The target is an RNA polymerase sigma subunit from Synechococcaceae, possibly a single domain of it.

Target sequence: MPTRLSSEQRRFACQHLGLAHQQAQRYARRWGMPLEDLLSPAYEGLCKGAAQFDPRRGYRPSSYLVSKVKGELLHHLRDTGFAVRISHRYRELWVKARRWLELDLSDAEIAIRLGVPLAQWLDCRQACGLRPGTLEGL

The binder is a 70-residue minibinder with two helices joined by a loop.

Starting sequence: MSEEERELRAERRRLSAIFDEIDREFDSVPINPPGPDAEARPDAVDRGYDALEDQMADLHDRVIAFLAAQ

The two are predicted to dock like this:
Amino acid sequence: MPTRLSSEQRRFACQHLGLAHQQAQRYARRWGMPLEDLLSPAYEGLCKGAAQFDPRRGYRPSSYLVSKVKGELLHHLRDTGFAVRISHRYRELWVKARRWLELDLSDAEIAIRLGVPLAQWLDCRQACGLRPGTLEGL
Amino acid sequence: MSEEERELRAERRRLSAIFDEIDREFDSVPINPPGPDAEARPDAVDRGYDALEDQMADLHDRVIAFLAAQ
Repeated sequence: MPTRLSSEQRRFACQHLGLAHQQAQRYARRWGMPLEDLLSPAYEGLCKGAAQFDPRRGYRPSSYLVSKVKGELLHHLRDTGFAVRISHRYRELWVKARRWLELDLSDAEIAIRLGVPLAQWLDCRQACGLRPGTLEGL
Repeated sequence: MSEEERELRAERRRLSAIFDEIDREFDSVPINPPGPDAEARPDAVDRGYDALEDQMADLHDRVIAFLAAQ
């Protein structure tokens, strides 16, 4: 859902792409999320900031834009809710389970060794087991 | 639905309402705010988002623990 920008606003946003990227990296580290999931909302925040920035308000551009980027990242986390965090959790479970998957253990046995409910492991396996071939294009 | 799940969902709704309040405050900042501290309003909003982020991280950790125990 890209924000529509004038040519001047696009140049302004482009001059500050590093701000959005830096915040996306910070949030990825803190929340344990892939950076790729956070770049789009970070850039949307930057674009919204560029579209709404008014120098008459007396703000420094960087301060204003960083706040808009942070707000959009937090909205993304709120709106995606637990699904995004569950995806990160599933990646941790997948990494832990890899050796048991290579040994062809049953899903029930893997869930016991992970210390999670079988249903949670099955959801994880479905989500992560299909990851190498992209699913977003379907 | 368990009582713990209800509490987590209620906390999520509470944090969402705080988001909406901060957004309204940020969008309502007056043109040409008075005084030498022109950056005070963006700094206050930024601190508000940071405090909210801390609460969301705590909720996130609680949700992860809840799901792991299911």

The site on the target is largely helical. It combines aromatic and aliphatic side chains (Tyr27, Trp31, Tyr64, Leu74, Leu77) with basic ones (Arg26, Arg30, Lys70, Arg78), and loops contribute Arg57, Tyr59 and Phe82. All structures and binding outcomes here are computed, and none has been measured. Each trial mutates the working design, the best binder up to that point, and is compared with it.

## Trial 1: position 68

Mutating Ala68 to Tyr, late in the binder's second helix, leaves predicted binding about the same. Neither version has a reliably modelled placement on the target, so there are no contacts to compare. The starting sequence remains the working design.

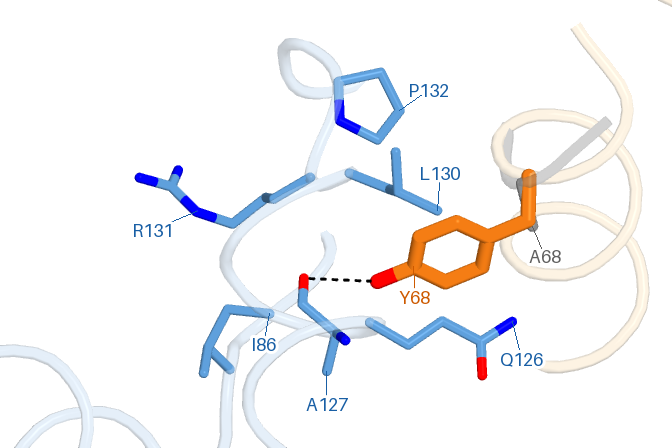
Ala68 to Tyr, with the old binder overlaid on the new pose, the old side chain gray, the new one orange, and target residues including Ile86, Gln126 and Leu130 blue. Throughout, dashed lines are the polar contacts of just the one model drawn; the text counts only contacts that most of the models share.

## Trial 2: positions 33, 53 and 67

Pro33 to Glu in the loop, with Glu53 to Phe and Leu67 to Gly in the second helix, gives a large predicted gain. The binder now takes a well-defined position, with its Phe53 nestled among target Tyr27, Arg30, Trp31, Leu74 and Leu77. Binder Glu33 and Gly67 make no consistent contact.

A phenyl ring plausibly suits this mostly hydrophobic patch much better than a carboxylate, which is costly to remove from water, although the trial does not isolate that mutation. All three are carried forward.

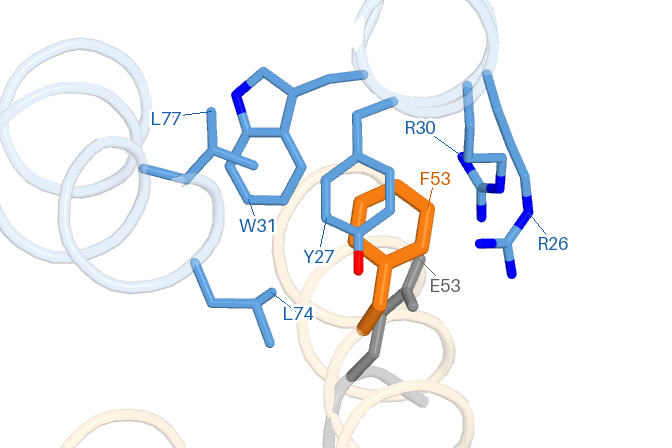
Glu53 to Phe, with target Arg26, Tyr27, Arg30, Trp31, Leu74 and Leu77.

## Trial 3: positions 16, 49 and 66

With Ser16 to Glu in the first helix and Tyr49 to Gly and Phe66 to Arg in the second, the modelled interaction gets much weaker. In the working design, Tyr49 lies against target Lys70, Gly71 and Leu74, Ser16 grazes target Arg78, and Phe66 has no stable partner. The variant cannot be placed reliably. Glycine removes the ring and may also loosen the helix, making it the likeliest cause, but the other mutations could contribute.

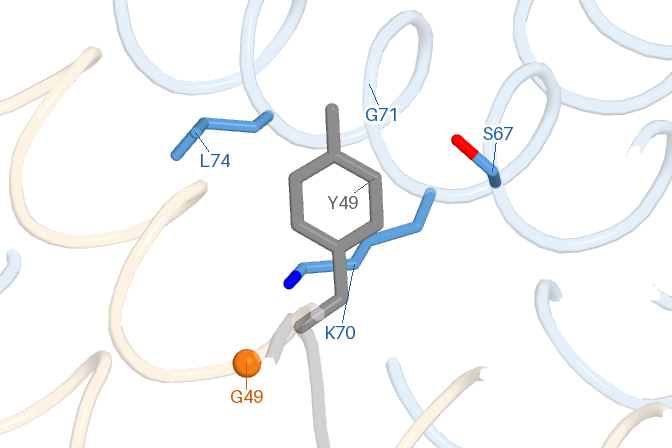
Tyr49 to Gly, with target Ser67, Lys70, Gly71 and Leu74.

## Trial 4: position 50

Asp50 to Glu, in the second helix, produces a predicted loss. Both acids form salt bridges with target Arg26 and Lys70, but the binder shifts. Its Asp27 gains a salt bridge with target Lys68, while its Phe53 leaves target Leu74 and Leu77 and meets Arg26. The extra methylene appears to preserve the charge pairing at the expense of nearby hydrophobic packing, and Asp50 stays.

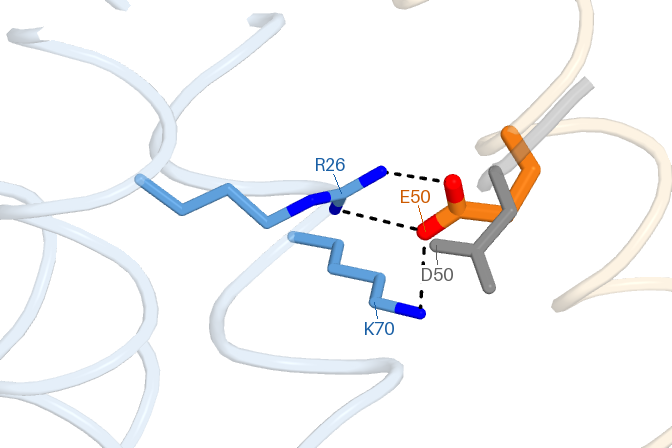
Asp50 to Glu, with target Arg26 and Lys70.

## Trial 5: position 70

Gln70 to Arg makes no appreciable difference to the prediction. Neither side chain at the binder's C-terminus engages the target consistently, and the mutation is not kept.

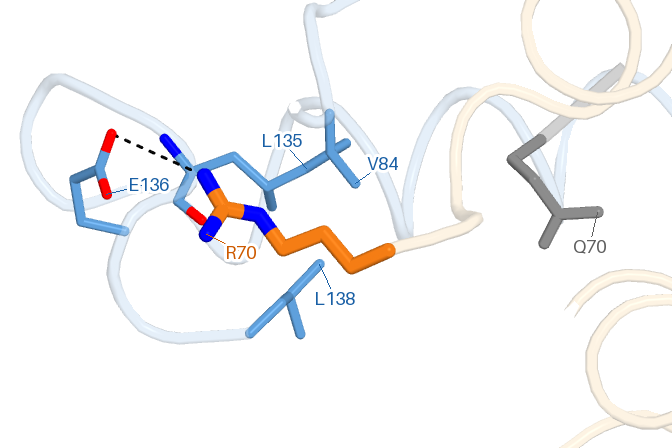
Gln70 to Arg, with the old binder overlaid on the new pose and target Val84, Leu135, Glu136 and Leu138 drawn.

## Trial 6: positions 12, 46 and 49

Combining Arg12 to Leu in the first helix with Asp46 to Gln and Tyr49 to Ser in the second brings a large predicted loss. Binder Arg12 rests on target Phe82, whereas Leu12 only brushes target Ala83. Neutral Gln46 gives up the salt bridge to target Lys70, and Ser49 replaces the tyrosine's packing with a glancing contact to target Ser67.

The binder moves, also breaking the bridge between its Asp50 and target Arg26. New first-helix contacts evidently do not compensate, and the loss cannot be assigned to one mutation.

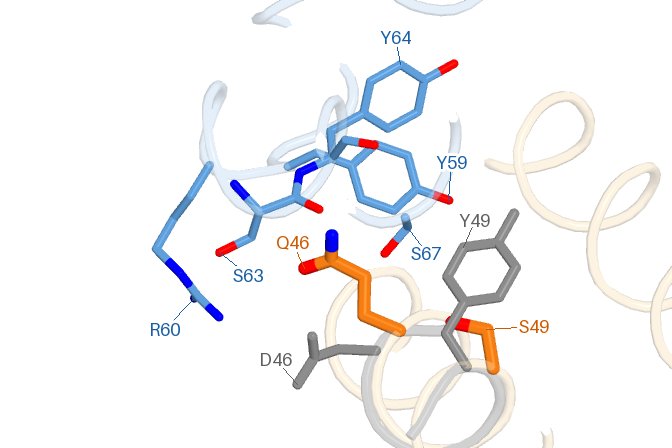
Asp46 to Gln and Tyr49 to Ser, with the old binder overlaid on the new pose and target Tyr59, Ser63, Tyr64 and Ser67 among the residues drawn.

## Trial 7: position 29

Val29 to Ile, in the binder's loop, greatly weakens the modelled interaction. Valine sits against target Arg57, while the isoleucine variant has no dependable binding position. The loop may have little room for a larger side chain, but the contacts do not explain so large an effect.

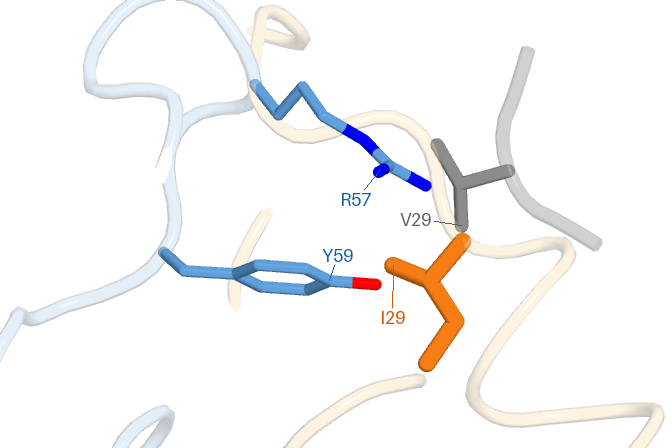
Val29 to Ile, superimposed on the earlier pose, with target Arg57 and Tyr59.

## Trial 8: positions 9, 45 and 53

This trial joins Arg9 to Trp in the first helix with Val45 to Ser and Phe53 to Tyr in the second, and the result is a large predicted loss. Binder Trp9 gains contact with target Val84 and Ala127, and position 45 has no regular partner either way. Binder Tyr53 keeps most of the phenylalanine's neighbours, but both it and binder Met56 lose target Leu77. A hydroxyl may fit poorly in this hydrophobic patch, though its effect is not separated from the other mutations.

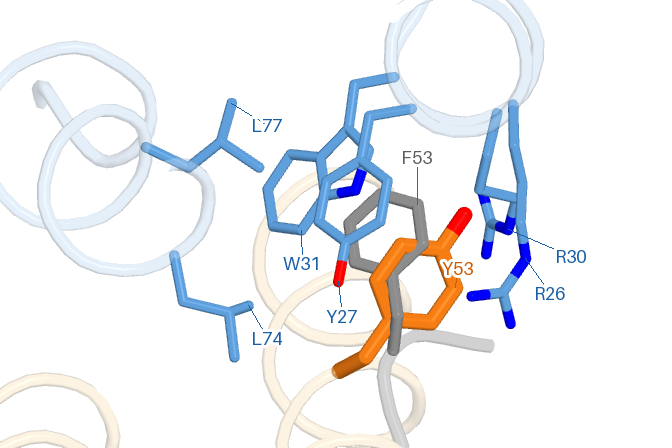
Phe53 to Tyr, with target Arg26, Tyr27, Arg30, Trp31, Leu74 and Leu77.

## Trial 9: position 49

Tyr49 to Glu on its own makes the modelled interaction far weaker. The ring that covers target Lys70, Gly71 and Leu74 is gone, and the binder's placement becomes uncertain. Although glutamate could in principle pair with the lysine, charge seems to be no substitute for a broad packing surface here.

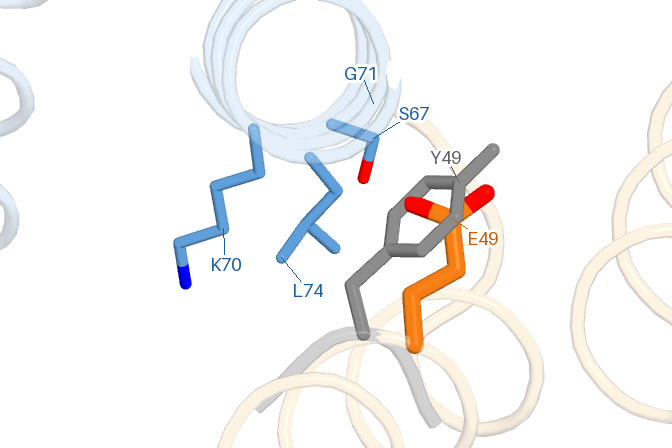
Tyr49 to Glu, superimposed on the earlier pose, with target Ser67, Lys70, Gly71 and Leu74.

## Trial 10: positions 23, 41 and 56

Asp23 to Lys in the first helix, together with Arg41 to Lys and Met56 to Gln in the second, causes a large predicted loss. Binder position 23 loses its hydrogen bond to target His75, while position 41 has no lasting contact before or after. Binder Met56 reaches target Trp31, Leu74, Leu77, Arg78 and Phe82, of which the polar Gln56 retains only Trp31. The binder also shifts, drawing its Phe53 off target Leu77. Both the reduced packing and the missing hydrogen bond may matter.

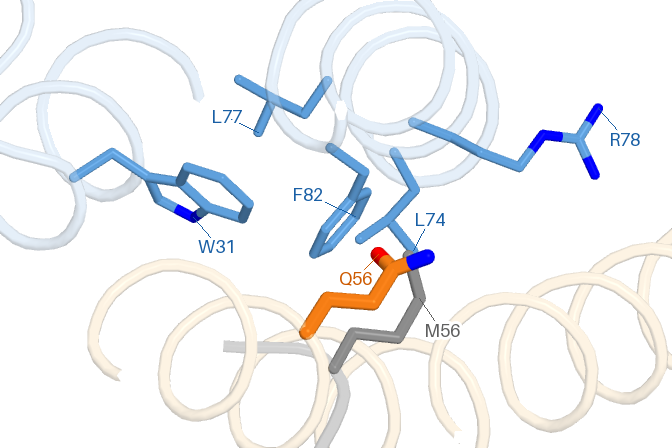
Met56 to Gln, with target Trp31, Leu74, Leu77, Arg78 and Phe82.

## Trial 11: position 49

For Tyr49 to Ala, the predicted loss is large. A methyl group cannot span target Lys70, Gly71 and Leu74 as the ring does, and no clear binding arrangement emerges. Because alanine is uncharged and favors helices, the result suggests that the missing ring is the problem shared by the glycine, serine and glutamate variants.

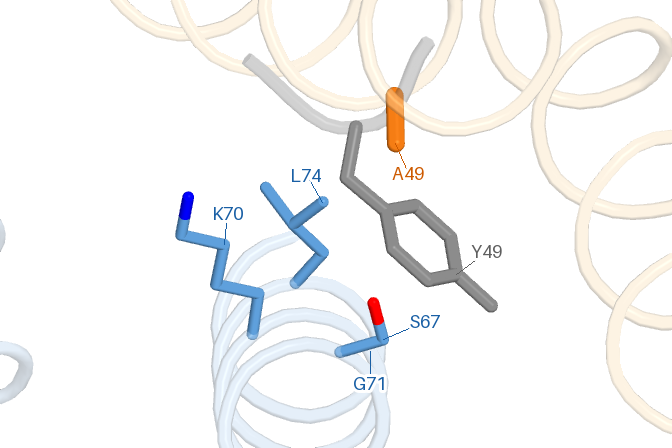
Tyr49 to Ala, superimposed on the earlier pose, with target Ser67, Lys70, Gly71 and Leu74.

## Trial 12: position 50

Changing Asp50 to Trp sharply weakens the modelled interaction. The bulky, neutral indole cannot form the salt bridges to target Arg26 and Lys70, and the binder no longer settles in a reliable position. Taken with the glutamate variant, this points to a preference for both negative charge and short length.

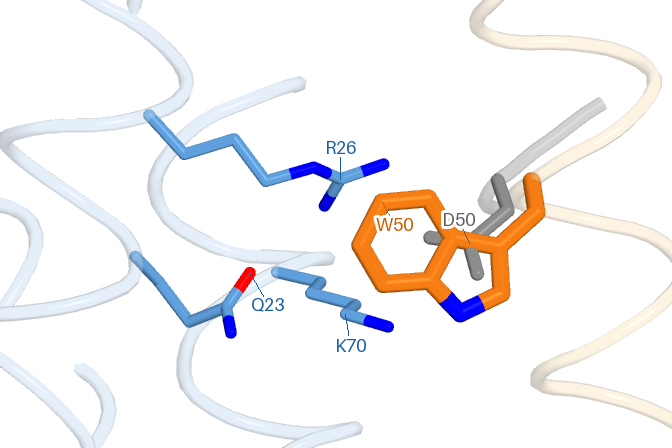
Asp50 to Trp, superimposed on the earlier pose, with target Gln23, Arg26 and Lys70.

## Trial 13: position 60

His60 to Asp, in the second helix, leads to a large predicted loss. The histidine lies against target Trp31, Phe82 and Arg85 and hydrogen bonds to that arginine. With aspartate, the complex is poorly defined. A small carboxylate probably cannot replace a ring between aromatic neighbours, even with a positive charge nearby.

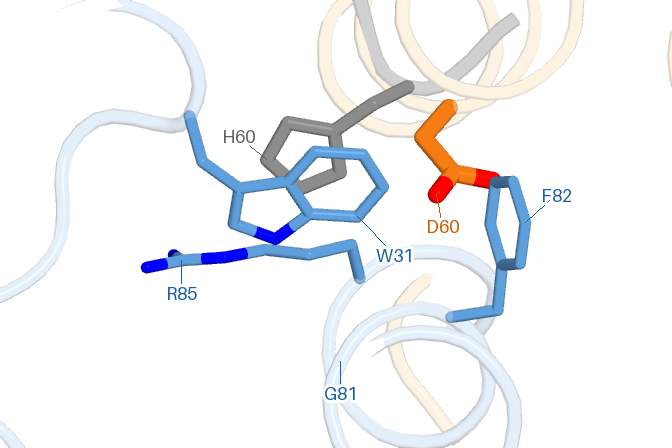
His60 to Asp, superimposed on the earlier pose, with target Trp31, Gly81, Phe82 and Arg85.

## Trial 14: position 53

After mutation of Phe53 to Met, the modelled interaction is essentially unchanged. Methionine keeps target Tyr27, Arg30 and Leu74 but loses Trp31 and Leu77. In the shifted complex, binder Asp54 gains a salt bridge with target Arg30, which may offset the reduced packing. A flexible hydrophobic side chain thus seems tolerated, but the working design keeps Phe53.

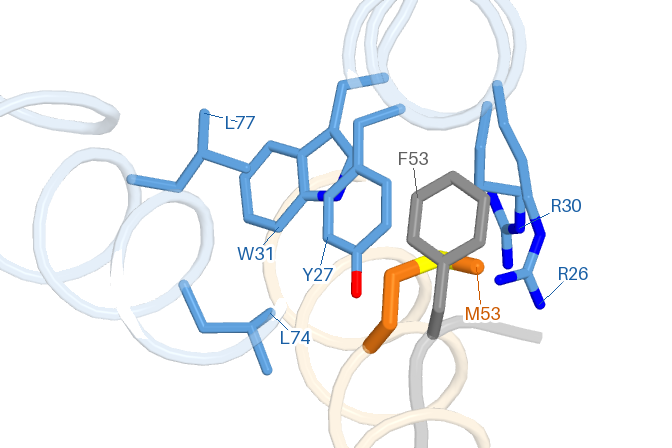
Phe53 to Met, with target Arg26, Tyr27, Arg30, Trp31, Leu74 and Leu77.

## Trial 15: position 19

Phe19 to Leu, in the first helix, yields a predicted gain. Both side chains contact target Leu74, His75 and Arg78, but the binder repositions. Its Ser16 now rests against target Arg78, its Pro30 makes a backbone hydrogen bond with target Gly58, and its Glu39 forms a salt bridge with target Arg60. The smaller leucine may let other parts of the binder fit better while preserving local packing. The mutation enters the working design.

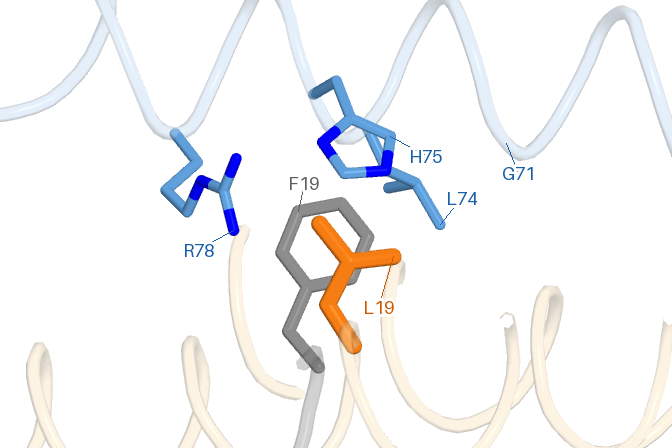
Phe19 to Leu, with target Gly71, Leu74, His75 and Arg78.

## Trial 16: position 42

With Pro42 to Met, early in the second helix, the modelled interaction gets stronger. Proline contacts target Tyr59, whereas methionine reaches target Tyr64. As the binder shifts, its Ile31 settles against target Phe53 and Tyr59 and forms a backbone hydrogen bond with the latter. In exchange, binder Phe26 leaves target Tyr59, and binder Asp27 and Val29 lose backbone hydrogen bonds to target Arg57.

The gain may reflect the longer hydrophobic side chain, release of proline's backbone constraint, or both. Met42 is kept.

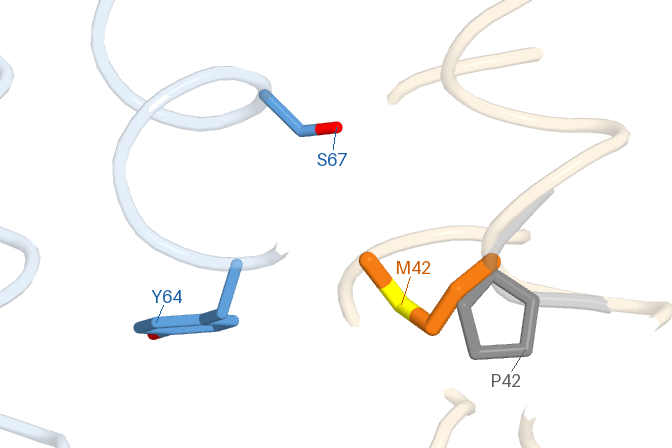
Pro42 to Met, with the old binder overlaid on the new pose and target Tyr64 and Ser67 drawn.

## The resulting design and its interface

The best design overall carries Phe19 to Leu, Pro33 to Glu, Pro42 to Met, Glu53 to Phe and Leu67 to Gly. It shows a large predicted gain over the start, and its interface is modelled with confidence.

Final sequence: MSEEERELRAERRRLSAILDEIDREFDSVPINEPGPDAEARMDAVDRGYDALFDQMADLHDRVIAFGAAQ

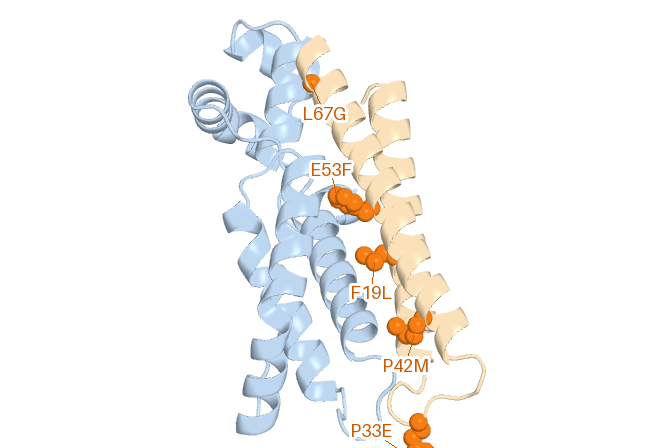
The whole final complex, with the target pale blue, the binder pale orange, and side chains that differ from the start as orange spheres.

The predictions favor a hydrophobic stripe along the binder's second helix: tyrosine at 49 over target Gly71 and Leu74, phenylalanine or methionine at 53 beside target Tyr27, and histidine at 60 against target Trp31 and Phe82. Methionine at 56 completes the stripe, though it is tested only in combination. On the flanks, leucine is preferred to phenylalanine at binder position 19, and methionine to proline at 42.

Around this core, the models favor acids facing the target's basic residues. The clearest case is binder Asp50, paired with target Arg26 and Lys70. In the final model, binder Asp46 also pairs with target Lys70, binder Asp20 with target Arg78, and binder Asp58 and Asp61 with target Arg30.

The changes to avoid in the binder, according to the predictions, are small or acidic residues at 49, longer or bulkier ones at 50, aspartate at 60 and isoleucine at 29. Added polarity at 53 or 56 also looks unfavorable, on the less direct evidence of combined mutations.